Client: The target is an archaeal DUF192 domain-containing protein: MIQNKTKNKILTDESKLLSNPWEQSKGLMFSKKKGDYGLIFDFGKERQVSLHMFFVFYSIDVLFLDSNKKVVDMKQGFKPFTTYTAKKRVKYVLELPNKVISLTNTSLGDLISIK

The starting minibinder is: NSEEEEEEIAEALEKGAYRMFEVEDGNLIEGVEREKRFFERLAEENAGNPRRQRIFRSAAERLEKALERLRAQ

Predicted starting complex, target first:
Amino acid sequence: MIQNKTKNKILTDESKLLSNPWEQSKGLMFSKKKGDYGLIFDFGKERQVSLHMFFVFYSIDVLFLDSNKKVVDMKQGFKPFTTYTAKKRVKYVLELPNKVISLTNTSLGDLISIK
Amino acid sequence: NSEEEEEEIAEALEKGAYRMFEVEDGNLIEGVEREKRFFERLAEENAGNPRRQRIFRSAAERLEKALERLRAQ
């Protein structure tokens, strides 16, 4: 479960933590269930991160977290065949279903809980 | 990589659900070049499986097209 503690909202009920390069490369073999499914990328330390959507055929929302799990950058409606470079160095990237950020009123500075 | 892991990657590519991240230095072009070489290697290693080889070759070709676009910016 991924929760926005600041807004007291659930971002997703189900989630998968990906903490090594191999898991991060293949983290897309999950079936979607009722209640949306989130992917959590843990890079171990704060890093400069760039993402691409060259193999993803639907839009997603993305949260970028520092080592304290505070939202330091966001990408809403991240479209297929585009790229994005995080504006801050980050330890976590959360890939969320489209529109989750707007539906939960998630904002920069919010604190995220990952269980 | 095991054959099970390579099959999982191939299935994700077919479903349009494969994701990869580029970390360190923010050099997206170099990261995509590494991904392209990764898929070229997988295609070579899967010559005995025409379906997977085709999928990995197609992934590398898609990244080459993406690189052309990125380099033109």
């Amino acid at each position: 479960m991924i929760q926005n503690k600041t807004k007291n909202k659930i971002l997703t009920d189900e989630s998968k933590l990906l903490s090594n390069p191999w898991e991060q490369s293949k983290g897309l073999m999950f079936s979607k269930k009722k209640g949306d499914y989130g992917l959590i990328f843990d890079f171990g330390k704060e890093r400069q991160v760039s993402l691409h959507m060259f193999f993803v055929f639907y839009s997603i929302d993305v949260l970028f977290l520092d080592s304290n799990k505070k939202v330091v950058d966001m990408k809403q409606g991240f479209k297929p065949f585009t790229t994005y470079t995080a504006k801050k160095r980050v330890k976590y990237v959360l890939e969320l279903p489209n529109k989750v950020i707007s539906l939960t009123n998630t904002s920069l500075g919010d604190l995220i809980s990952i269980k | 990589n095991s054959e099970e892991e390579e099959e999982e990657i191939a299935e994700a590519l077919e479903k349009g659900a494969y994701r990869m991240f580029e970390v360190e230095d923010g050099n997206l072009i170099e990261g995509v070049e590494r991904e392209k070489r990764f898929f070229e290697r997988l295609a070579e290693e899967n010559a005995g499986n025409p379906r997977r080889q085709r999928i990995f070759r197609s992934a590398a070709e898609r990244l080459e097209k993406a690189l052309e676009r990125l380099r033109a910016q």

Where do they meet?

Consultant: A binder loop spanning residues 16 to 24 runs along the target, making backbone hydrogen bonds and placing F21 against a largely hydrophobic patch formed by the target's F41, F43, L51 and V93. Binder helices 2 and 3 flank the target's F54 and F55, while helix 1 lies by its W22 and M29. All structures and binding effects here are computed estimates, untested by experiment.

Client: Take the starting design as the parent sequence. What do A12→N in helix 1 and L63→M in helix 3 do?

Consultant: Predicted affinity decreases. In the parent, A12 touches the target's M29, and L63 its F54 and F55. Asparagine adds polarity and methionine flexibility at these nonpolar contacts, but the mutant has no reliable placement to show which matters.

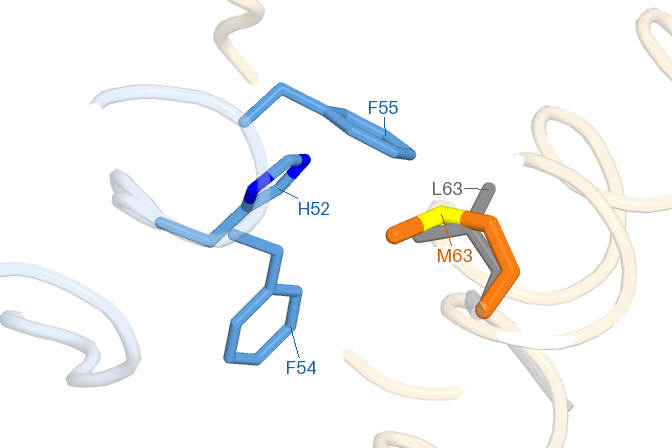
L63→M beside the target's H52, F54 and F55, with the old side chain gray, the new one orange and target residues blue. Throughout, dashed lines are the polar contacts of just the one model drawn; the description keeps to bonds found in a majority of the models.

Client: What about E11→A with G16→V?

Consultant: They are predicted to weaken binding greatly, leaving the docking uncertain. E11 has no lasting target contact, whereas G16 makes a backbone hydrogen bond with the target's F57. Branched valine may not accept the backbone shape that glycine allows.

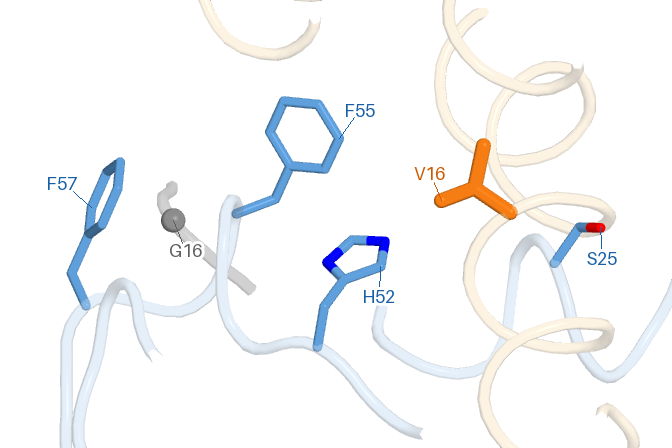
G16→V overlaid on the parent's pose, near the target's S25, H52, F55 and F57.

Client: And E11→K with V23→A?

Consultant: The modelled interface deteriorates sharply, and no dependable pose emerges. The parent's V23 rests against the target's F43 and R47, which alanine would cover less well. The charge reversal at binder position 11 could also contribute.

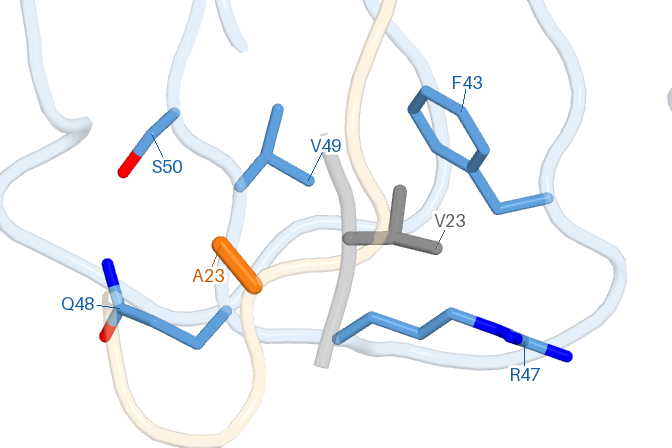
V23→A overlaid on the parent's pose, near the target's F43, R47 and V49.

Client: Suppose E11→K comes with K15→L and A17→L.

Consultant: Predicted affinity falls steeply. The parent's K15 only grazes the target's F57, but A17 sits against target L28 and bonds to the F55 backbone. Leucine might crowd that spot, though the mutant's position is too uncertain to tell.

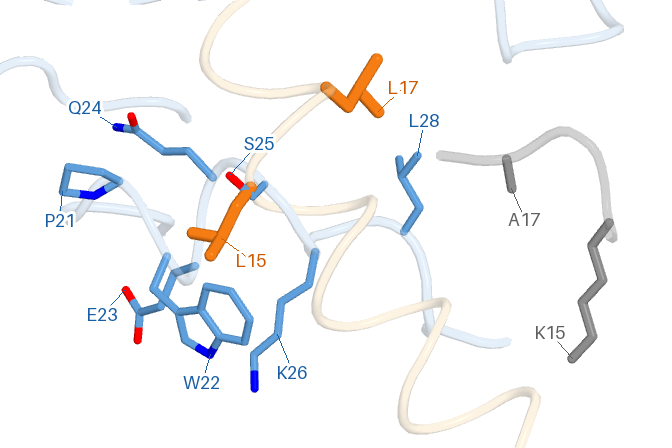
A17→L and K15→L overlaid on the parent's pose, near the target's W22, S25, K26 and L28.

Client: How do F21→Y, E35→Q in helix 2 and R62→Y in helix 3 fare?

Consultant: This mutant is predicted to weaken binding. Y21 keeps the target's F41, F43 and L51 but trades V93 and E95 for L28, and Q35 loses the hydrogen bond to target H52. Y62 extends arginine's contact with target F55 to F54 and F81, and the binder loop gains backbone bonds. Those gains apparently fail to offset the losses.

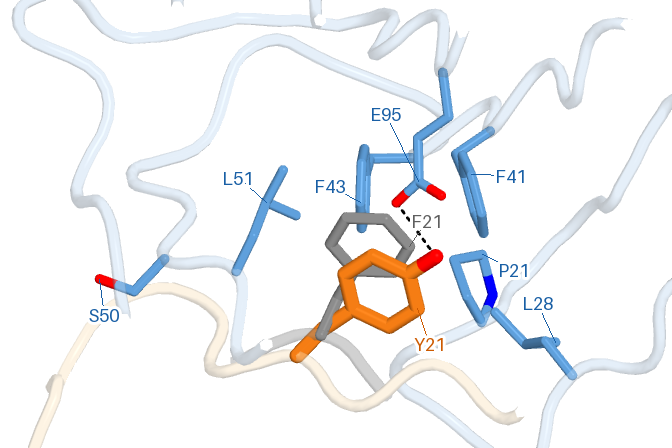
F21→Y among the target's L28, F41, F43, L51 and E95.

Client: What happens with Y18→F, F21→P and R62→I?

Consultant: There is a large decrease in predicted affinity, with no trustworthy pose. Y18 gives up the hydroxyl that could supply its bond to the target's S25 backbone, and isoleucine shortens the side chain facing target F55. Proline removes the ring from the F41 patch, plausibly leaving it unfilled in this parent.

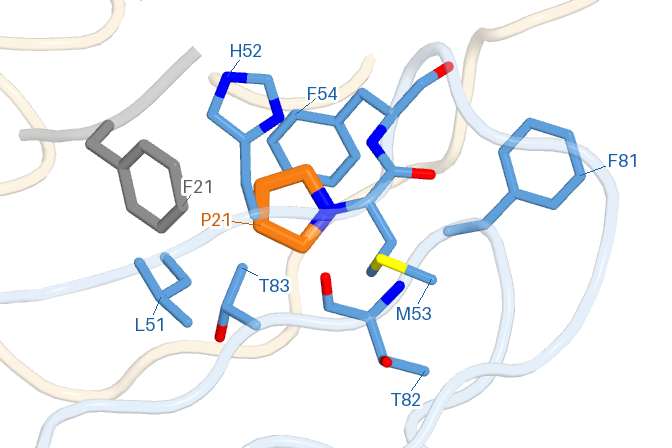
F21→P overlaid on the parent's pose, near the target's L51, H52, M53 and F54.

Client: Consider G16→M, E24→D and R62→M.

Consultant: The modelled interface deteriorates badly, and the binder's placement becomes unclear. The parent's E24 forms a salt bridge with the target's R47, which aspartate may be too short to preserve. Methionines also replace the flexible glycine by target F57 and the arginine on F55, so the cause is unresolved.

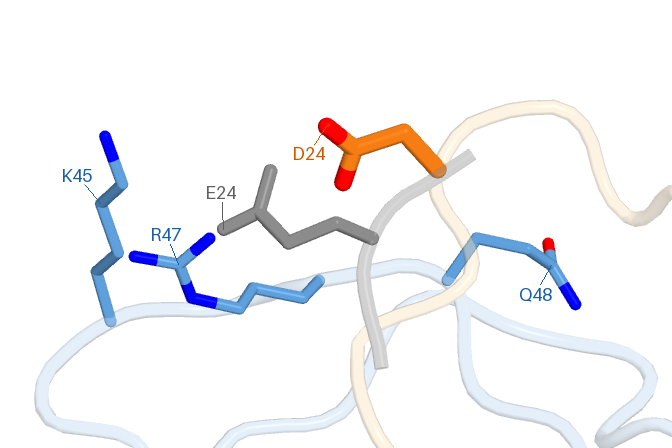
E24→D beside the target's K45, R47 and Q48.

Client: And M20→Q together with A66→M?

Consultant: The pair is predicted to weaken binding severely. In the parent, M20 touches the target's S25 and A66 its F54. Added polarity in the loop or added bulk on helix 3 could be responsible, but there is no credible pose to inspect.

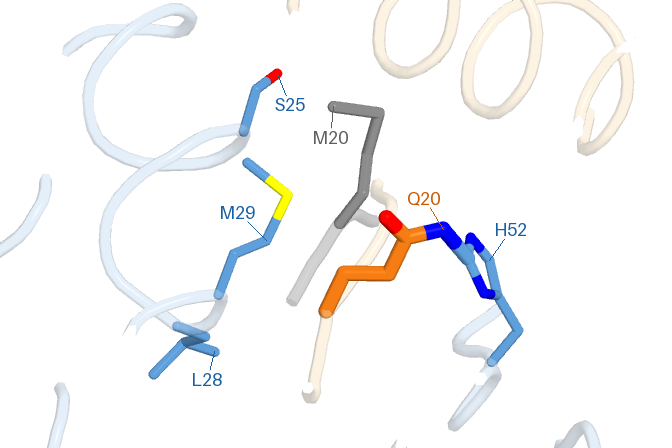
M20→Q near the target's S25, L28, M29 and H52.

Client: What of E8→F, E35→P and F39→D?

Consultant: Predicted affinity drops heavily, and the docking is unsettled. The mutations remove side chains that form a salt bridge with the target's K26, a hydrogen bond to its H52 and an aromatic contact with its F55. Proline may also distort binder helix 2.

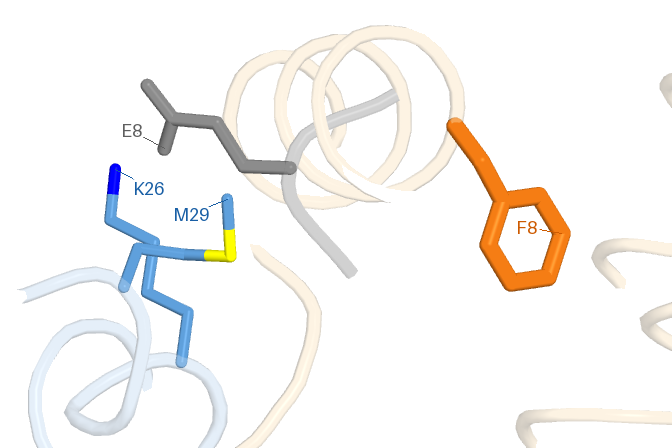
E8→F overlaid on the parent's pose, near the target's K26 and M29.

Client: How about A12→L with Y18→S?

Consultant: The modelled interface deteriorates. L12 still meets the target's M29, but S18 gives up tyrosine's contacts with target S25 and F55 and hydrogen bonds to E95 instead. Binder residues 23 and 24 also lose contacts with target R47, suggesting that the loop sits less snugly without the ring.

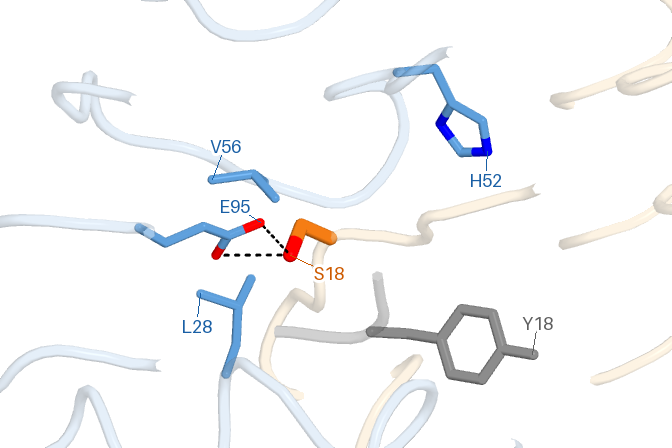
Y18→S with the parent overlaid on the new pose, near the target's L28, H52, V56 and E95.

Client: What do E11→R, F21→E and R62→M give?

Consultant: A much lower predicted affinity, without a convincing pose. Glutamate at binder position 21 would bring a negative charge into the hydrophobic patch and near the target's E95. That is a plausible cost, though the other mutations cannot be excluded.

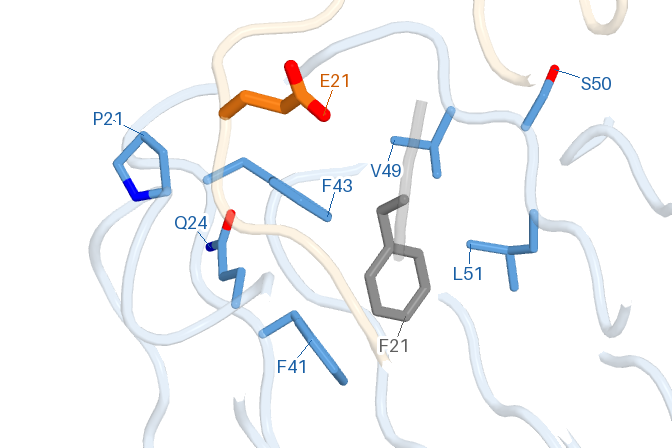
F21→E overlaid on the parent's pose, near the target's F41, F43, V49 and L51.

Client: And N1→T, Y18→F and R62→Y?

Consultant: Together they are predicted to weaken binding. Binder position 1 stays out of contact. F18 still lies against the target's S25 and F55, exchanging a hydrogen bond to S25 for a backbone bond with F55, and Y62 again reaches target F54 and F81. Binder E5 loses its packing against target W22, but the contacts offer no clear explanation.

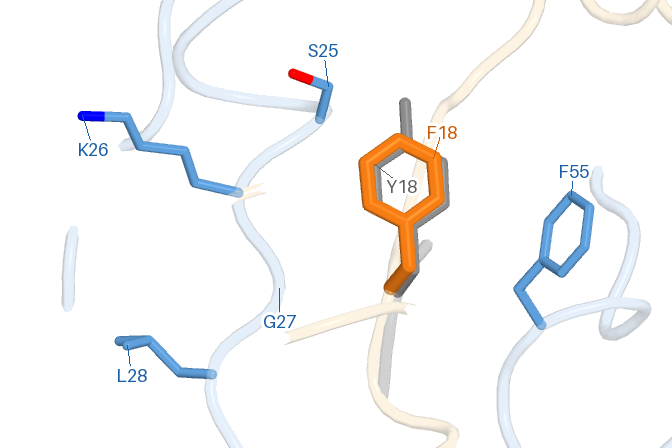
Y18→F beside the target's S25, L28 and F55.

Client: What about N1→Y and E5→Q, at the binder's N-terminus?

Consultant: Predicted affinity decreases. Y1 reaches the target's W22, but Q5 loses both the hydrogen bond and the packing that glutamate has there. A ring on a mobile terminus may be a poor substitute. Binder E24 also packs less against target R47.

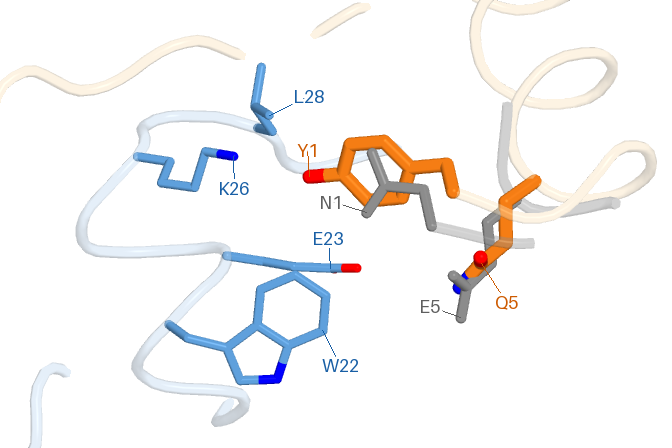
E5→Q and N1→Y near the target's W22, E23 and K26.

Client: How do A17→E and R19→L in the loop fare?

Consultant: Predicted affinity increases, and this mutant becomes the parent sequence. E17 keeps the backbone bond with the target's F55 and moves its side-chain contact from L28 to Y58. L19 gives up arginine's salt bridge to target E95 and hydrogen bond to Y58, but reaches F41 and L51 while keeping V56. Binder Y18 and M20 gain backbone bonds with target F55 and H52. Hydrophobic packing and closer backbone pairing may outweigh the lost charge pair, though neither mutation is isolated.

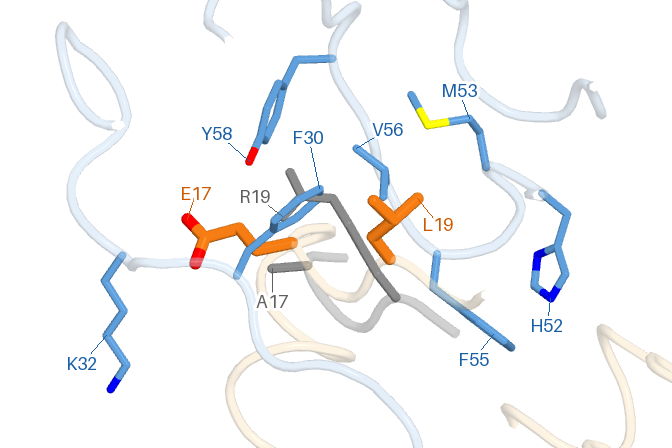
R19→L and A17→E near the target's H52, F55, V56 and Y58.

Client: On that parent, what do A12→Q and E35→H do?

Consultant: Predicted affinity is essentially unchanged, so the parent stays. Binder position 12 swaps a faint contact with the target's M29 for faint ones with F30 and S31, and Y18 loses its packing on target F55. H35 retains the hydrogen bond to target H52, suggesting that this bond does not require a negative charge.

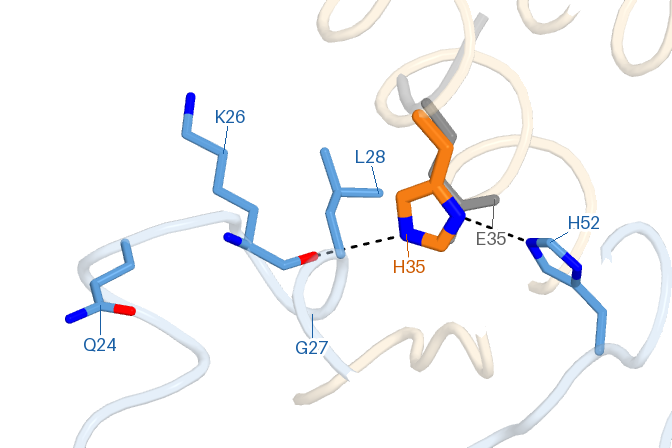
E35→H beside the target's H52, K26 and L28.

Client: What about Y18→F with E22→P?

Consultant: The modelled interface improves, making this the new parent sequence. The pose shifts: P22 gives up glutamate's backbone bond with the target's S50 and settles against F41, F43 and L51, which suit its nonpolar ring. F18 keeps target F55 and trades L28 for F30, while binder D25 gains a bond to the target's Q48 backbone. Since Y18→F also appears in weaker mutants, proline is a tempting explanation, but the pair is carried forward with the credit undivided.

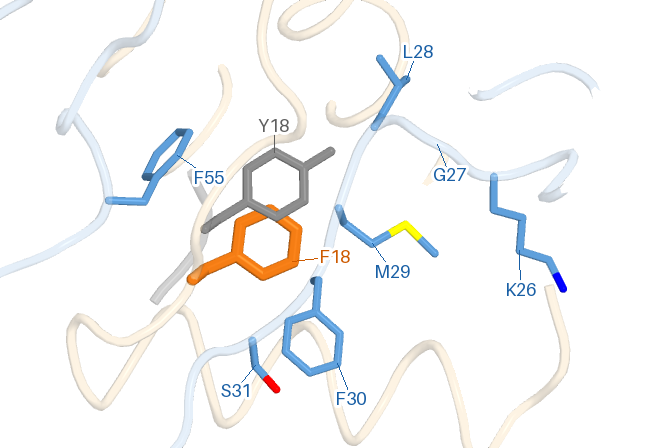
Y18→F near the target's L28, M29, F30 and F55.

Client: And F21→L with L63→I?

Consultant: They are predicted to weaken binding substantially. The parent's F21 now touches the target's L18, F41 and F43, whereas leucine touches F41 and L51, perhaps competing with binder P22. I63 keeps target F55 but loses F54, although binder V32 picks up that ring. Binder D25 also loses its links to target Q48 and R89. Either mutation could be at fault.

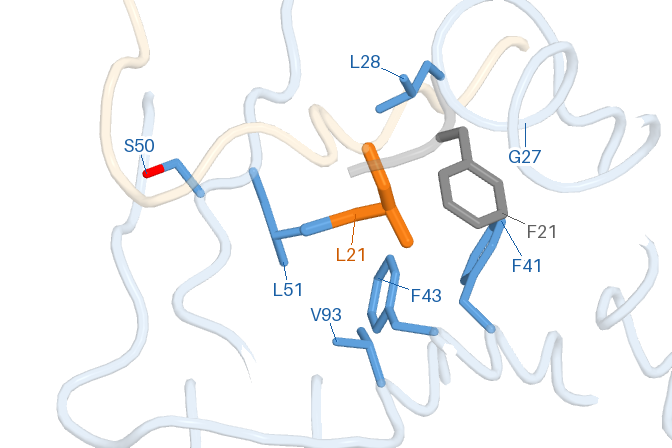
F21→L among the target's F41, F43, L51 and V93.

Client: What happens with F21→P, E24→Y and R62→I?

Consultant: Predicted affinity increases, and all three are kept. The binder's P21 meets the target's own P21, while binder P22 extends its contacts to target V93. Y24 lies against target F43 and R47 without glutamate's salt bridge, and I62 retains only F55, dropping F54 and F57. F21→P and R62→I earlier belong to a much weaker mutant, so context matters: with P22 filling the hydrophobic patch, the phenylalanine may have become dispensable.

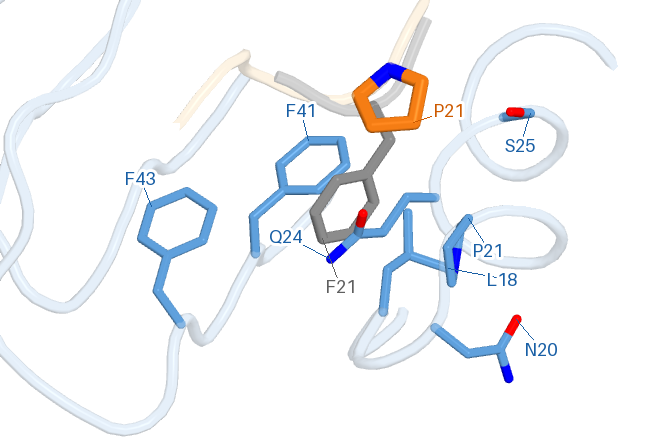
F21→P near the target's L18, P21, F41 and F43.

Client: Which design is best overall?

Consultant: That last mutant, which is predicted to bind far more strongly than the start. It carries A17→E, Y18→F, R19→L, F21→P, E22→P, E24→Y and R62→I: NSEEEEEEIAEALEKGEFLMPPVYDGNLIEGVEREKRFFERLAEENAGNPRRQRIFRSAAEILEKALERLRAQ

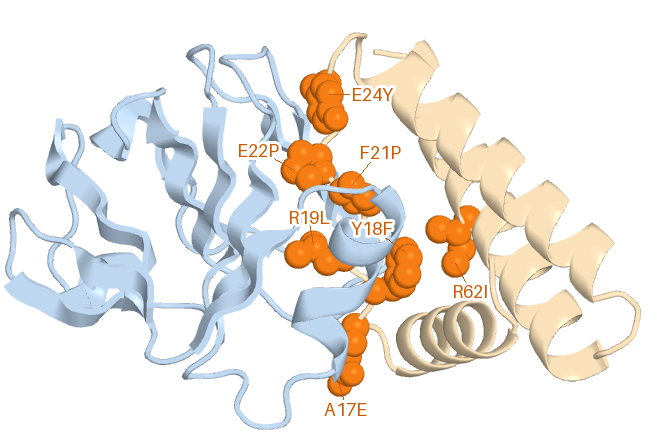
The final complex, with the target pale blue, the binder pale orange and side chains that differ from the start as orange spheres.

Client: So what does this target want from a binder?

Consultant: The predictions favor a loop that pairs its backbone with the target's F57, F55 and S50 and fills the F41, F43, L51 and V93 patch with a nonpolar ring, here binder P22 next to P21. Around that, they favor glycine at binder position 16, an aromatic at 18, leucine at 19 against target V56, and Y24 and D25 by target R47. The target's F54 and F55 suit a nonpolar cradle, supplied by binder L13, F39, A59, I62, L63 and A66, while H52 suits a hydrogen-bonding partner at binder position 35.

They disfavor charged residues against those hydrophobic surfaces, larger side chains at binder position 16, smaller ones at 18 and 23, and proline within helix 2. Every mutant combines several mutations, so these preferences are inferences, and one rejected in one parent may suit another.